# Tuning a minibinder against a thioredoxin-like fold protein

The surface this binder covers combines a partly hydrophobic helical face, several arginines and an exposed stretch of backbone along a strand. It belongs to a thioredoxin-like fold domain-containing protein from Gammaproteobacteria.

Target sequence: MHAITPLFLAMGWLAAGLLLPGPAAAAETISLSQKPDVVLEHQRMPGNARAQAERRGVIRSVPHLFVYHQDERHSPAFYMNGYRRGFDRQLEMVLGDFRIQRSMAPLQRLLDNAADNNGQTLTPGDLPRRRVVFVLYRSIDCAECDQVTAALDEWLGQRPVFEIVRIEVSVDVELP

Starting minibinder, 71 residues: MTEKEVDELMKKIEKASKKLSKQNEKTIKKILKKIAKFPLPERAKYAELLMELVEFLKEDGIDVKLVDDDN

Modelled complex:
């Protein structure tokens, strides 16, 4: 009658301690770099073609933010060139009750122009399955990029986990 | 916001939308029509957001469309 009791109590306490939820709330961030040939192509463009190139996903200035619904990846729901105060309020509308398409590059085009640290090009199908994809073009020393990131972090802090994929594309490309 | 203030803002949005592209004006009018059917608190919220969207569109000039959501 006395031989089994200690093992049950130890197992019970151990199981309760292991059931604490982990940090599953953090959004996953994917770090890419714009490909050198894209950078060279942009440098060769005449000035009057620059806005057209940016709409097609050839980005050199920062910050640029593109936002896509995962089920509507051929046109962004939101686009911002430079930090604009209050853009997070716009996200509430365009990601909520009023789904919008902008006449701009598909997500695949942005991914085709970038590579990971191994030189691999991602496709939209390689991304985690989430509702929304954020693509932020940035550089390493960019205060305005930090303003966008801070606003996104605050906006996301009010959101359920696993709703988004964050992609950051570096424009800091070394040319041979 | 009162209903009168919201109605005045919505008229202002429609007037401002006439300075946009034809596609953007059409899109803004469709959104205004949908917002008009919302209860007053939501109507006021979206009217303010829509005015801000018009200002974004004036600056970047990029055409937007509503996605048909089947409802």
């Amino acid at each position: 009658m006395h031989a089994i009791t200690p093992l049950f109590l130890a197992m019970g306490w151990l199981a309760a301690g292991l059931l604490l939820p982990g940090p599953a709330a953090a959004a996953e961030t994917i770090s890419l770099s714009q490909k050198p040939d894209v950078v060279l192509e942009h440098q060769r463009m005449p000035g009057n073609a620059r806005a057209q190139a940016e709409r097609r996903g050839v980005i050199r200035s920062v910050p640029h933010l593109f936002v896509y619904h995962q089920d509507e990846r051929h046109s962004p729901a939101f686009y911002m060139n430079g930090y604009r105060r209050g853009f997070d309020r716009q996200l509430e509308m365009v990601l909520g009750d009023f789904r919008i398409q902008r006449s701009m590059a598909p997500l695949q085009r942005l991914l085709d122009n970038a590579a990971d640290n191994n030189g691999q090009t991602l496709t939209p199908g390689d991304l985690p399955r989430r509702r929304v994809v954020f693509v932020l073009y940035r550089s390493i020393d960019c205060a305005e990029c930090d303003q966008v990131t801070a606003a996104l972090d605050e906006w996301l802090g009010q959101r359920p986990v696993f709703e988004i994929v964050r992609i950051e594309v570096s424009v800091d490309v070394e040319l041979p | 916001m009162t209903e009168k203030e919201v109605d005045e803002l919505m008229k202002k949005i429609e007037k401002a939308s006439k300075k946009l592209s034809k596609q953007n004006e059409k899109t803004i009018k469709k959104i205004l029509k949908k917002i008009a059917k919302f209860p007053l608190p939501e109507r006021a919220k979206y009217a303010e957001l829509l005015m801000e969207l018009v200002e974004f569109l004036k600056e970047d000039g990029i055409d937007v469309k509503l996605v048909d959501d089947d409802n």

Every structure and binding effect here is computed rather than measured.

The binder's second helix and the following loop gather around target Phe98. Its third helix runs past target Met93, Gln90, Arg89 and Arg84. Binder Ile62 then leads into a short strand that, with its flanking residues, makes backbone hydrogen bonds to target Ser103, Gln101 and Arg99. Each mutant changes the binder and is compared with the baseline, meaning the best design so far.

## The third helix and the Phe98 patch

Relative to the starting baseline, L53S/F56Y seems to leave predicted complex formation unaffected. Ser53 trades leucine's contact with target Met93 for a hydrogen bond to target Gln90. Tyr56 stays against target Arg84 but leaves Phe78 and Gln90. The new bond may offset the lost packing, though the pair cannot establish that.

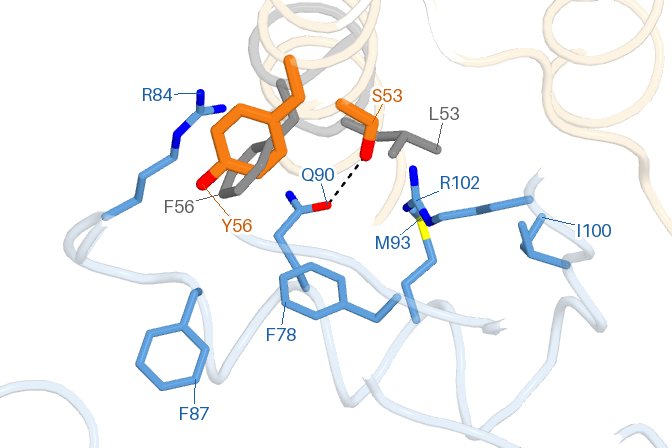
L53S/F56Y near target Phe78, Arg84, Gln90 and Met93, with old side chains gray, new ones orange and target residues blue. These views use one predicted model apiece and draw its polar contacts as dashes; the discussion ignores those that don't recur across predictions.

L66F leaves predicted affinity about as it is. Both leucine and phenylalanine rest against target Phe98, so this strand position appears to accept either hydrophobic shape.

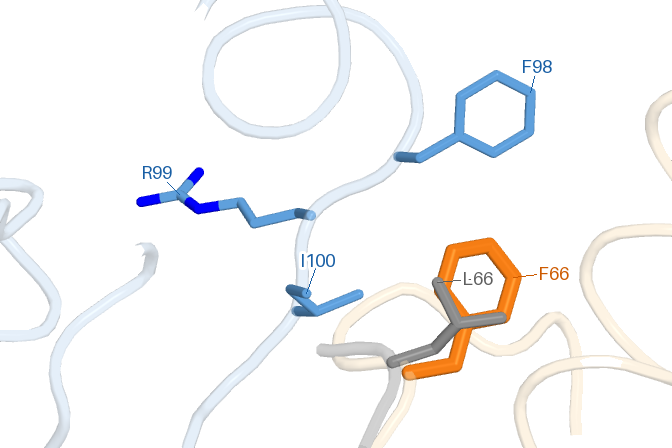
L66F beside target Phe98, Arg99 and Ile100.

Against the target, the D60M mutant is predicted to perform worse than the baseline. Binder Asp60 has a backbone hydrogen bond with target Arg55 and a salt bridge to target Arg102. Methionine gives up both to lie against target Tyr79 and Arg84, apparently a poor exchange.

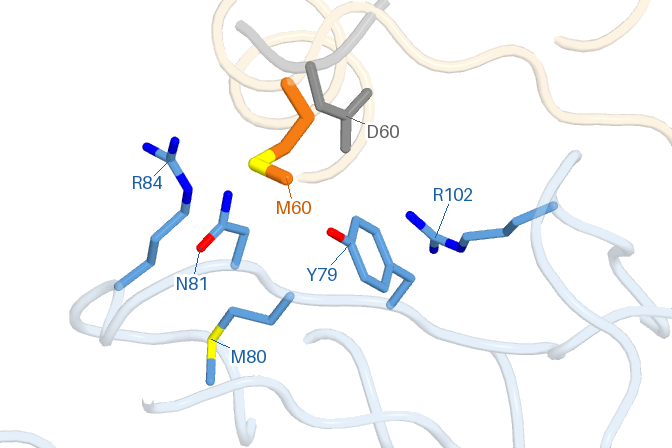
D60M among target Tyr79, Arg84 and Arg102.

Compared with the baseline, E55P/L66F is predicted to strongly disfavor complex formation. The binder cannot be placed reliably. Since L66F alone is neutral, suspicion falls on proline. Binder Glu55 only grazes target Arg84, but proline lacks a backbone NH and probably disrupts the third helix.

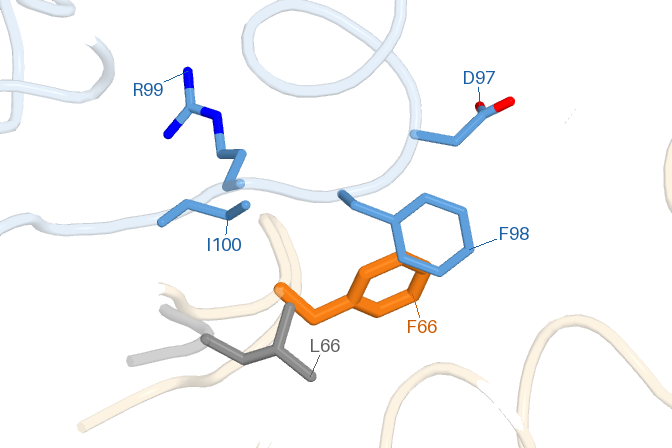
L66F from E55P/L66F, laid onto the earlier design's pose near target Phe98 and Ile100.

With F38K, expected affinity stays about the same. Lysine keeps this loop position in touch with target Phe98, presumably through its hydrocarbon stem, so the ring looks dispensable.

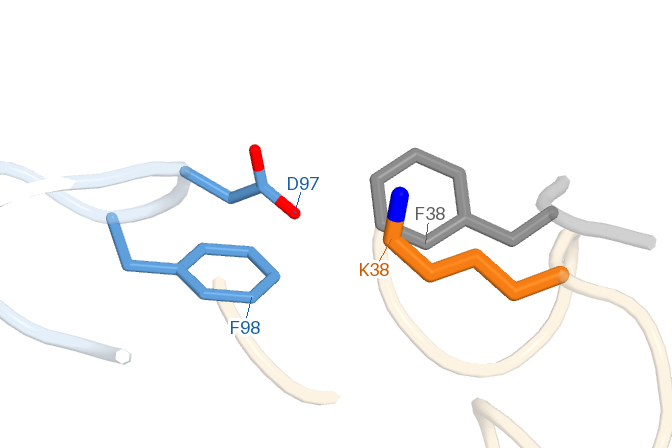
F38K next to target Asp97 and Phe98.

The L49E mutant performs on par with the baseline in the predictions. Glutamate retains leucine's contacts with target Arg89, Gln90 and Met93, while approaching the like charge of target Glu92. Neighboring contacts are both gained and lost, perhaps cancelling out. The starting design remains the baseline.

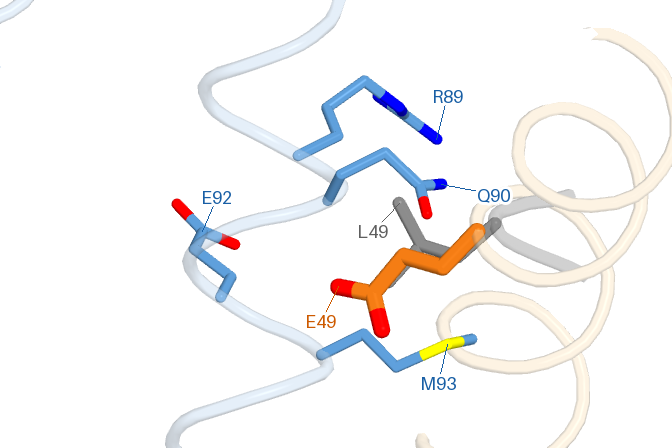
L49E with target Arg89, Gln90, Glu92 and Met93.

## The ends of the strand

Relative to the baseline, D63E/V67I seems to favor complex formation in the model, and both changes are carried forward. Binder position 63 keeps its backbone bond to target Ser103. Position 67 keeps its own to target Arg99 and still touches Glu72, Ile100 and Gln101 there. These unchanged contacts don't explain the gain.

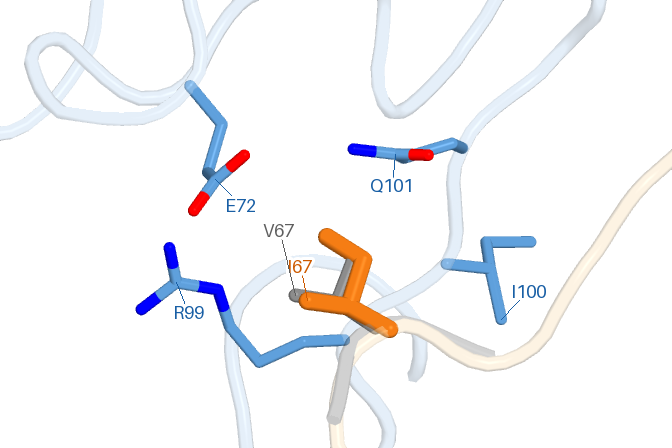
V67I against target Glu72, Arg99, Ile100 and Gln101.

The reversal I67V leaves computed affinity essentially unchanged. Valine loses touch with target Glu72 and Ile100 but holds the backbone bond to target Arg99. Isoleucine's extra carbon therefore seems to matter little once binder Glu63 is present. The baseline keeps Ile67.

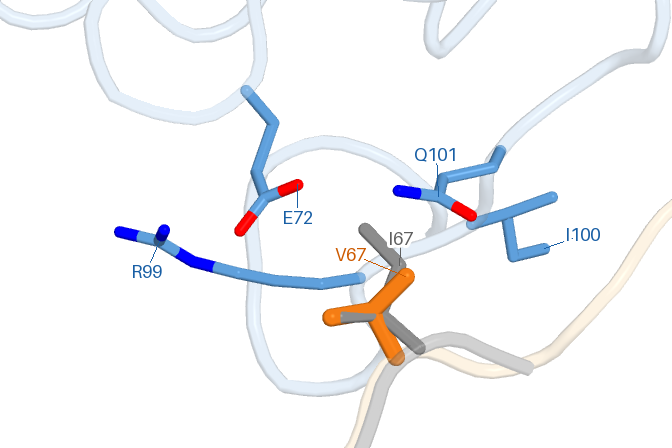
I67V against target Glu72, Arg99, Ile100 and Gln101.

## Around target Arg84

The F56D/K65E mutant is predicted to fare worse than the baseline. Binder Phe56 nestles among target Phe78, Arg84, Phe87 and Gln90. Aspartate offers only a salt bridge to that arginine, while binder Glu59 loses its own. Position 65 keeps its backbone bond to target Gln101. Losing the ring is a plausible cause, but the charge reversal could contribute.

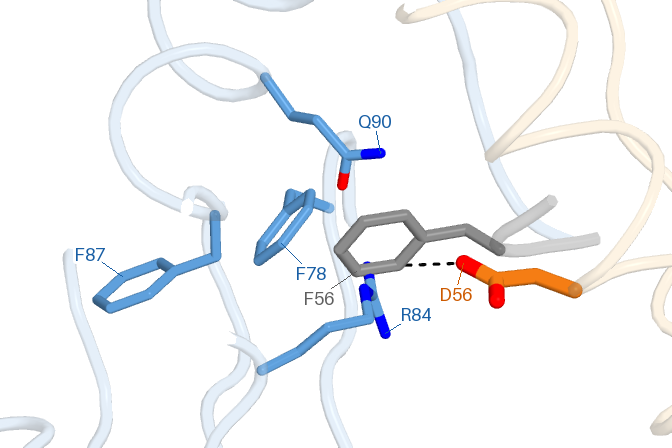
F56D among target Phe78, Arg84, Phe87 and Gln90.

Next to the baseline, D60Y appears to strongly disfavor modelled complex formation. Tyrosine lies against target Tyr79 and Arg84 and hydrogen-bonds to target Arg84 and the Asn81 backbone. However, aspartate's backbone bond with target Arg55 disappears, and binder Ile62 loses target Arg55 and Tyr79. As with methionine, a larger residue seems to make its contacts at the expense of more useful ones.

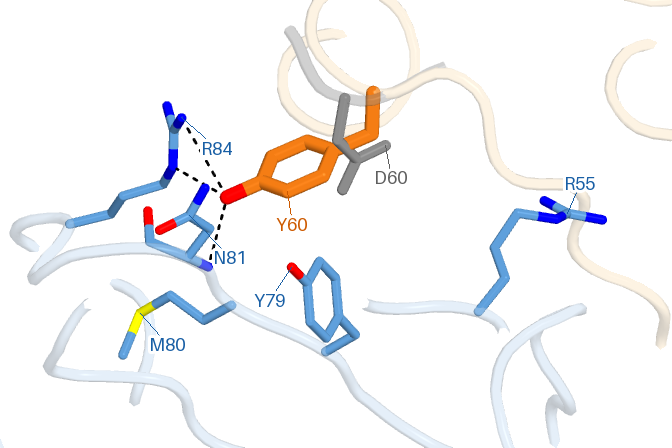
D60Y near target Arg55, Tyr79, Asn81 and Arg84.

L50Y/E59R sharply weakens predicted affinity, leaving no trustworthy binding arrangement. In the baseline, binder Leu50 touches target Met93 and binder Glu59 pairs with target Arg84. Tyrosine may crowd the first site and arginine may be repelled at the second, but the effects cannot be separated.

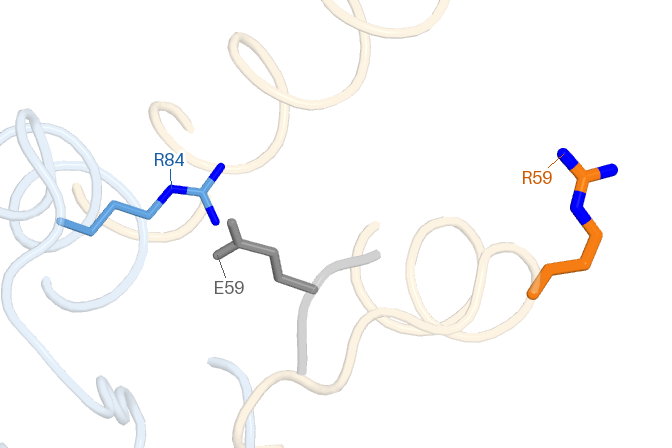
E59R laid onto the earlier design's pose beside target Arg84.

## Target Ser103 and the Met93 face

Against the target, the E63L mutant is modelled as on par with the baseline. The hydrogen bond to target Ser103 uses only backbone atoms, so leucine makes it too. This argues against crediting the earlier gain to a specific glutamate interaction.

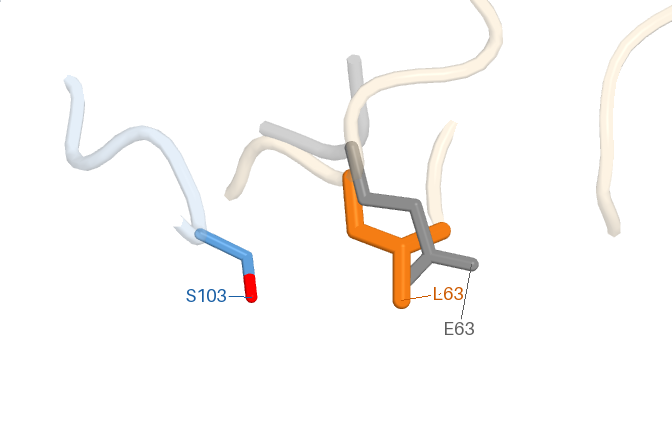
E63L alongside target Ser103.

Relative to the baseline, L49A is predicted to favor complex formation, and it is carried forward. Alanine still touches target Arg89 and Met93, though the backbone bond with target Gln90 goes. Binder Phe38, Glu52 and Leu53 gain packing against target Asp97, Arg89 and Gln90, respectively. The small, helix-friendly residue may let its neighbors settle closer, which would fit the lack of gain from the longer glutamate.

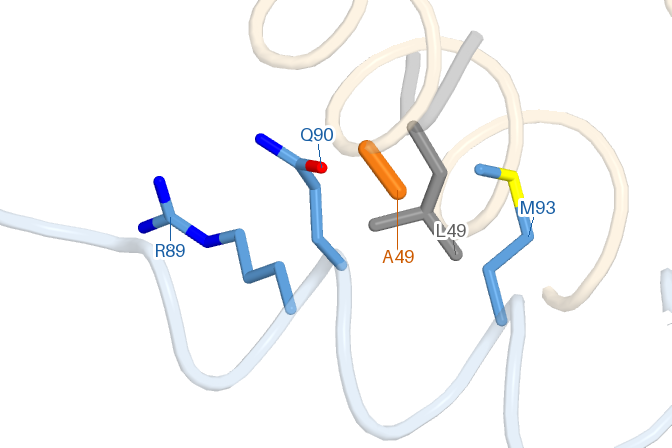
L49A facing target Arg89, Gln90 and Met93.

## The second helix and the strand

K34E/E63R weakens expected affinity. Binder position 34 still touches target Phe98, and position 63 still bonds to target Ser103, so the contacts offer no explanation. Both changes reverse a charge, and either could act over a longer range.

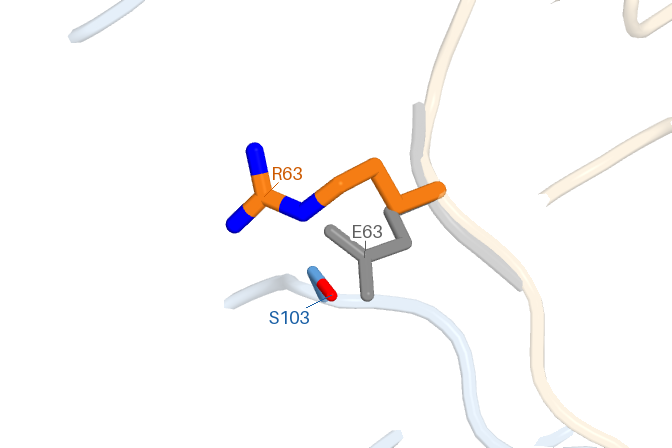
E63R alongside target Ser103.

The I35M/K65T mutant performs worse than the baseline in the predictions. Met35 preserves the contact with target Phe98, and Thr65 the backbone bond to target Gln101. Although hydrogen bonds appear elsewhere, binder Glu52, Leu53 and Phe56 lose packing against target Arg89, Gln90 and Phe78, respectively. One or both changes may shift how the third helix sits.

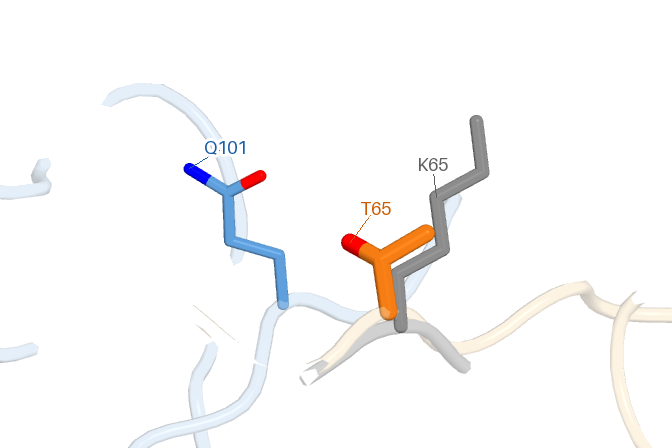
K65T opposite target Gln101.

## The loop before the strand

Compared with the baseline, I62Q seems to strongly disfavor computed complex formation. Binder Ile62 fits among target Arg55, Tyr79, Arg102 and Met104. Glutamine keeps only the last two, adding a hydrogen bond to the arginine. Even with a new salt bridge from binder Asp60 to target Arg55, polar contacts apparently cannot replace the branched hydrophobic side chain.

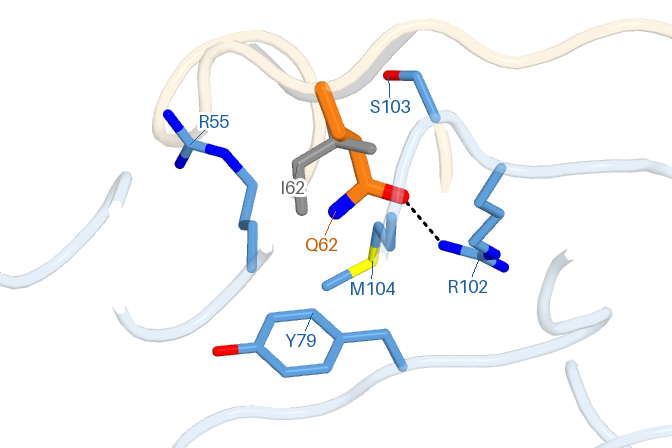
I62Q among target Arg55, Tyr79, Arg102 and Met104.

L50F/I62E greatly weakens predicted affinity. Phe50 leans on target Met93, which leucine only brushes in this baseline, while binder Phe56 loses target Phe78 and Gln90. Glu62 forms a salt bridge to target Arg102 but, like glutamine, leaves target Arg55 and Tyr79. That parallel implicates position 62 without clearing Phe50.

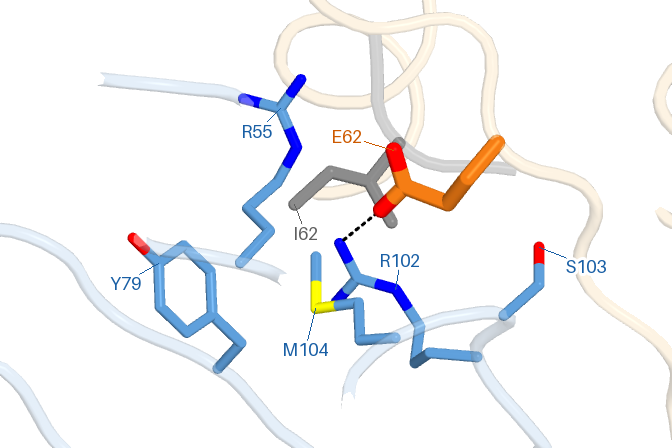
I62E among target Arg55, Tyr79, Arg102 and Met104.

## The rim by target Phe98 and Glu92

Against the target, the K34L/K45S mutant is expected to do worse than the baseline. Leu34 keeps lysine's contact with target Phe98, while Ser45 loses a glancing contact with target Glu92. Binder Leu53 and Phe56 also slip from target Gln90 and Met80. Looser packing or lost charge attraction could be responsible, and neither change is isolated.

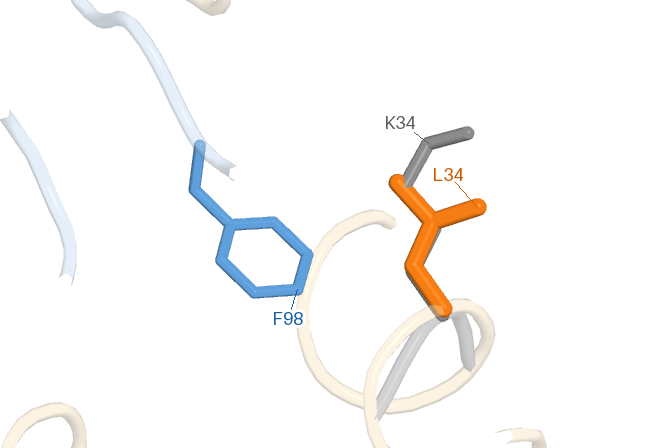
K34L beside target Phe98.

## The whole interface

The best design carries L49A/D63E/V67I and is predicted to be far better than the start.

Final sequence: MTEKEVDELMKKIEKASKKLSKQNEKTIKKILKKIAKFPLPERAKYAEALMELVEFLKEDGIEVKLIDDDN

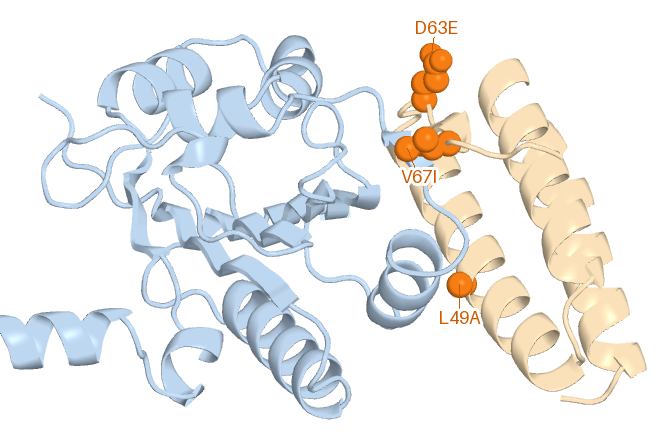
The final complex, with the target pale blue, the binder pale orange and the L49A/D63E/V67I side chains as orange spheres.

For this target, the predictions favor close packing beside a backbone-paired strand. On the binder, that means hydrophobic Ile62 against target Arg55 and Tyr79, a short aspartate at 60 and a small alanine at 49. The favored design also retains aromatic Phe56, salt bridges from Glu52 and Glu59 to target Arg89 and Arg84, and a cluster of Ile31, Lys34, Ile35, Phe38, Tyr46 and Leu66 around target Phe98. Binder positions 63, 65 and 67 supply the backbone bonds, and 38, 63, 66 and 67 tolerate some variation.

The predictions argue most clearly against bulk at binder position 60 and a polar residue at 62, even when these add hydrogen bonds. On the less direct evidence of paired changes, they also discourage proline within the third helix, aromatics at 50, aspartate at 56, arginine at 59 and replacing the lysines at 34 and 65.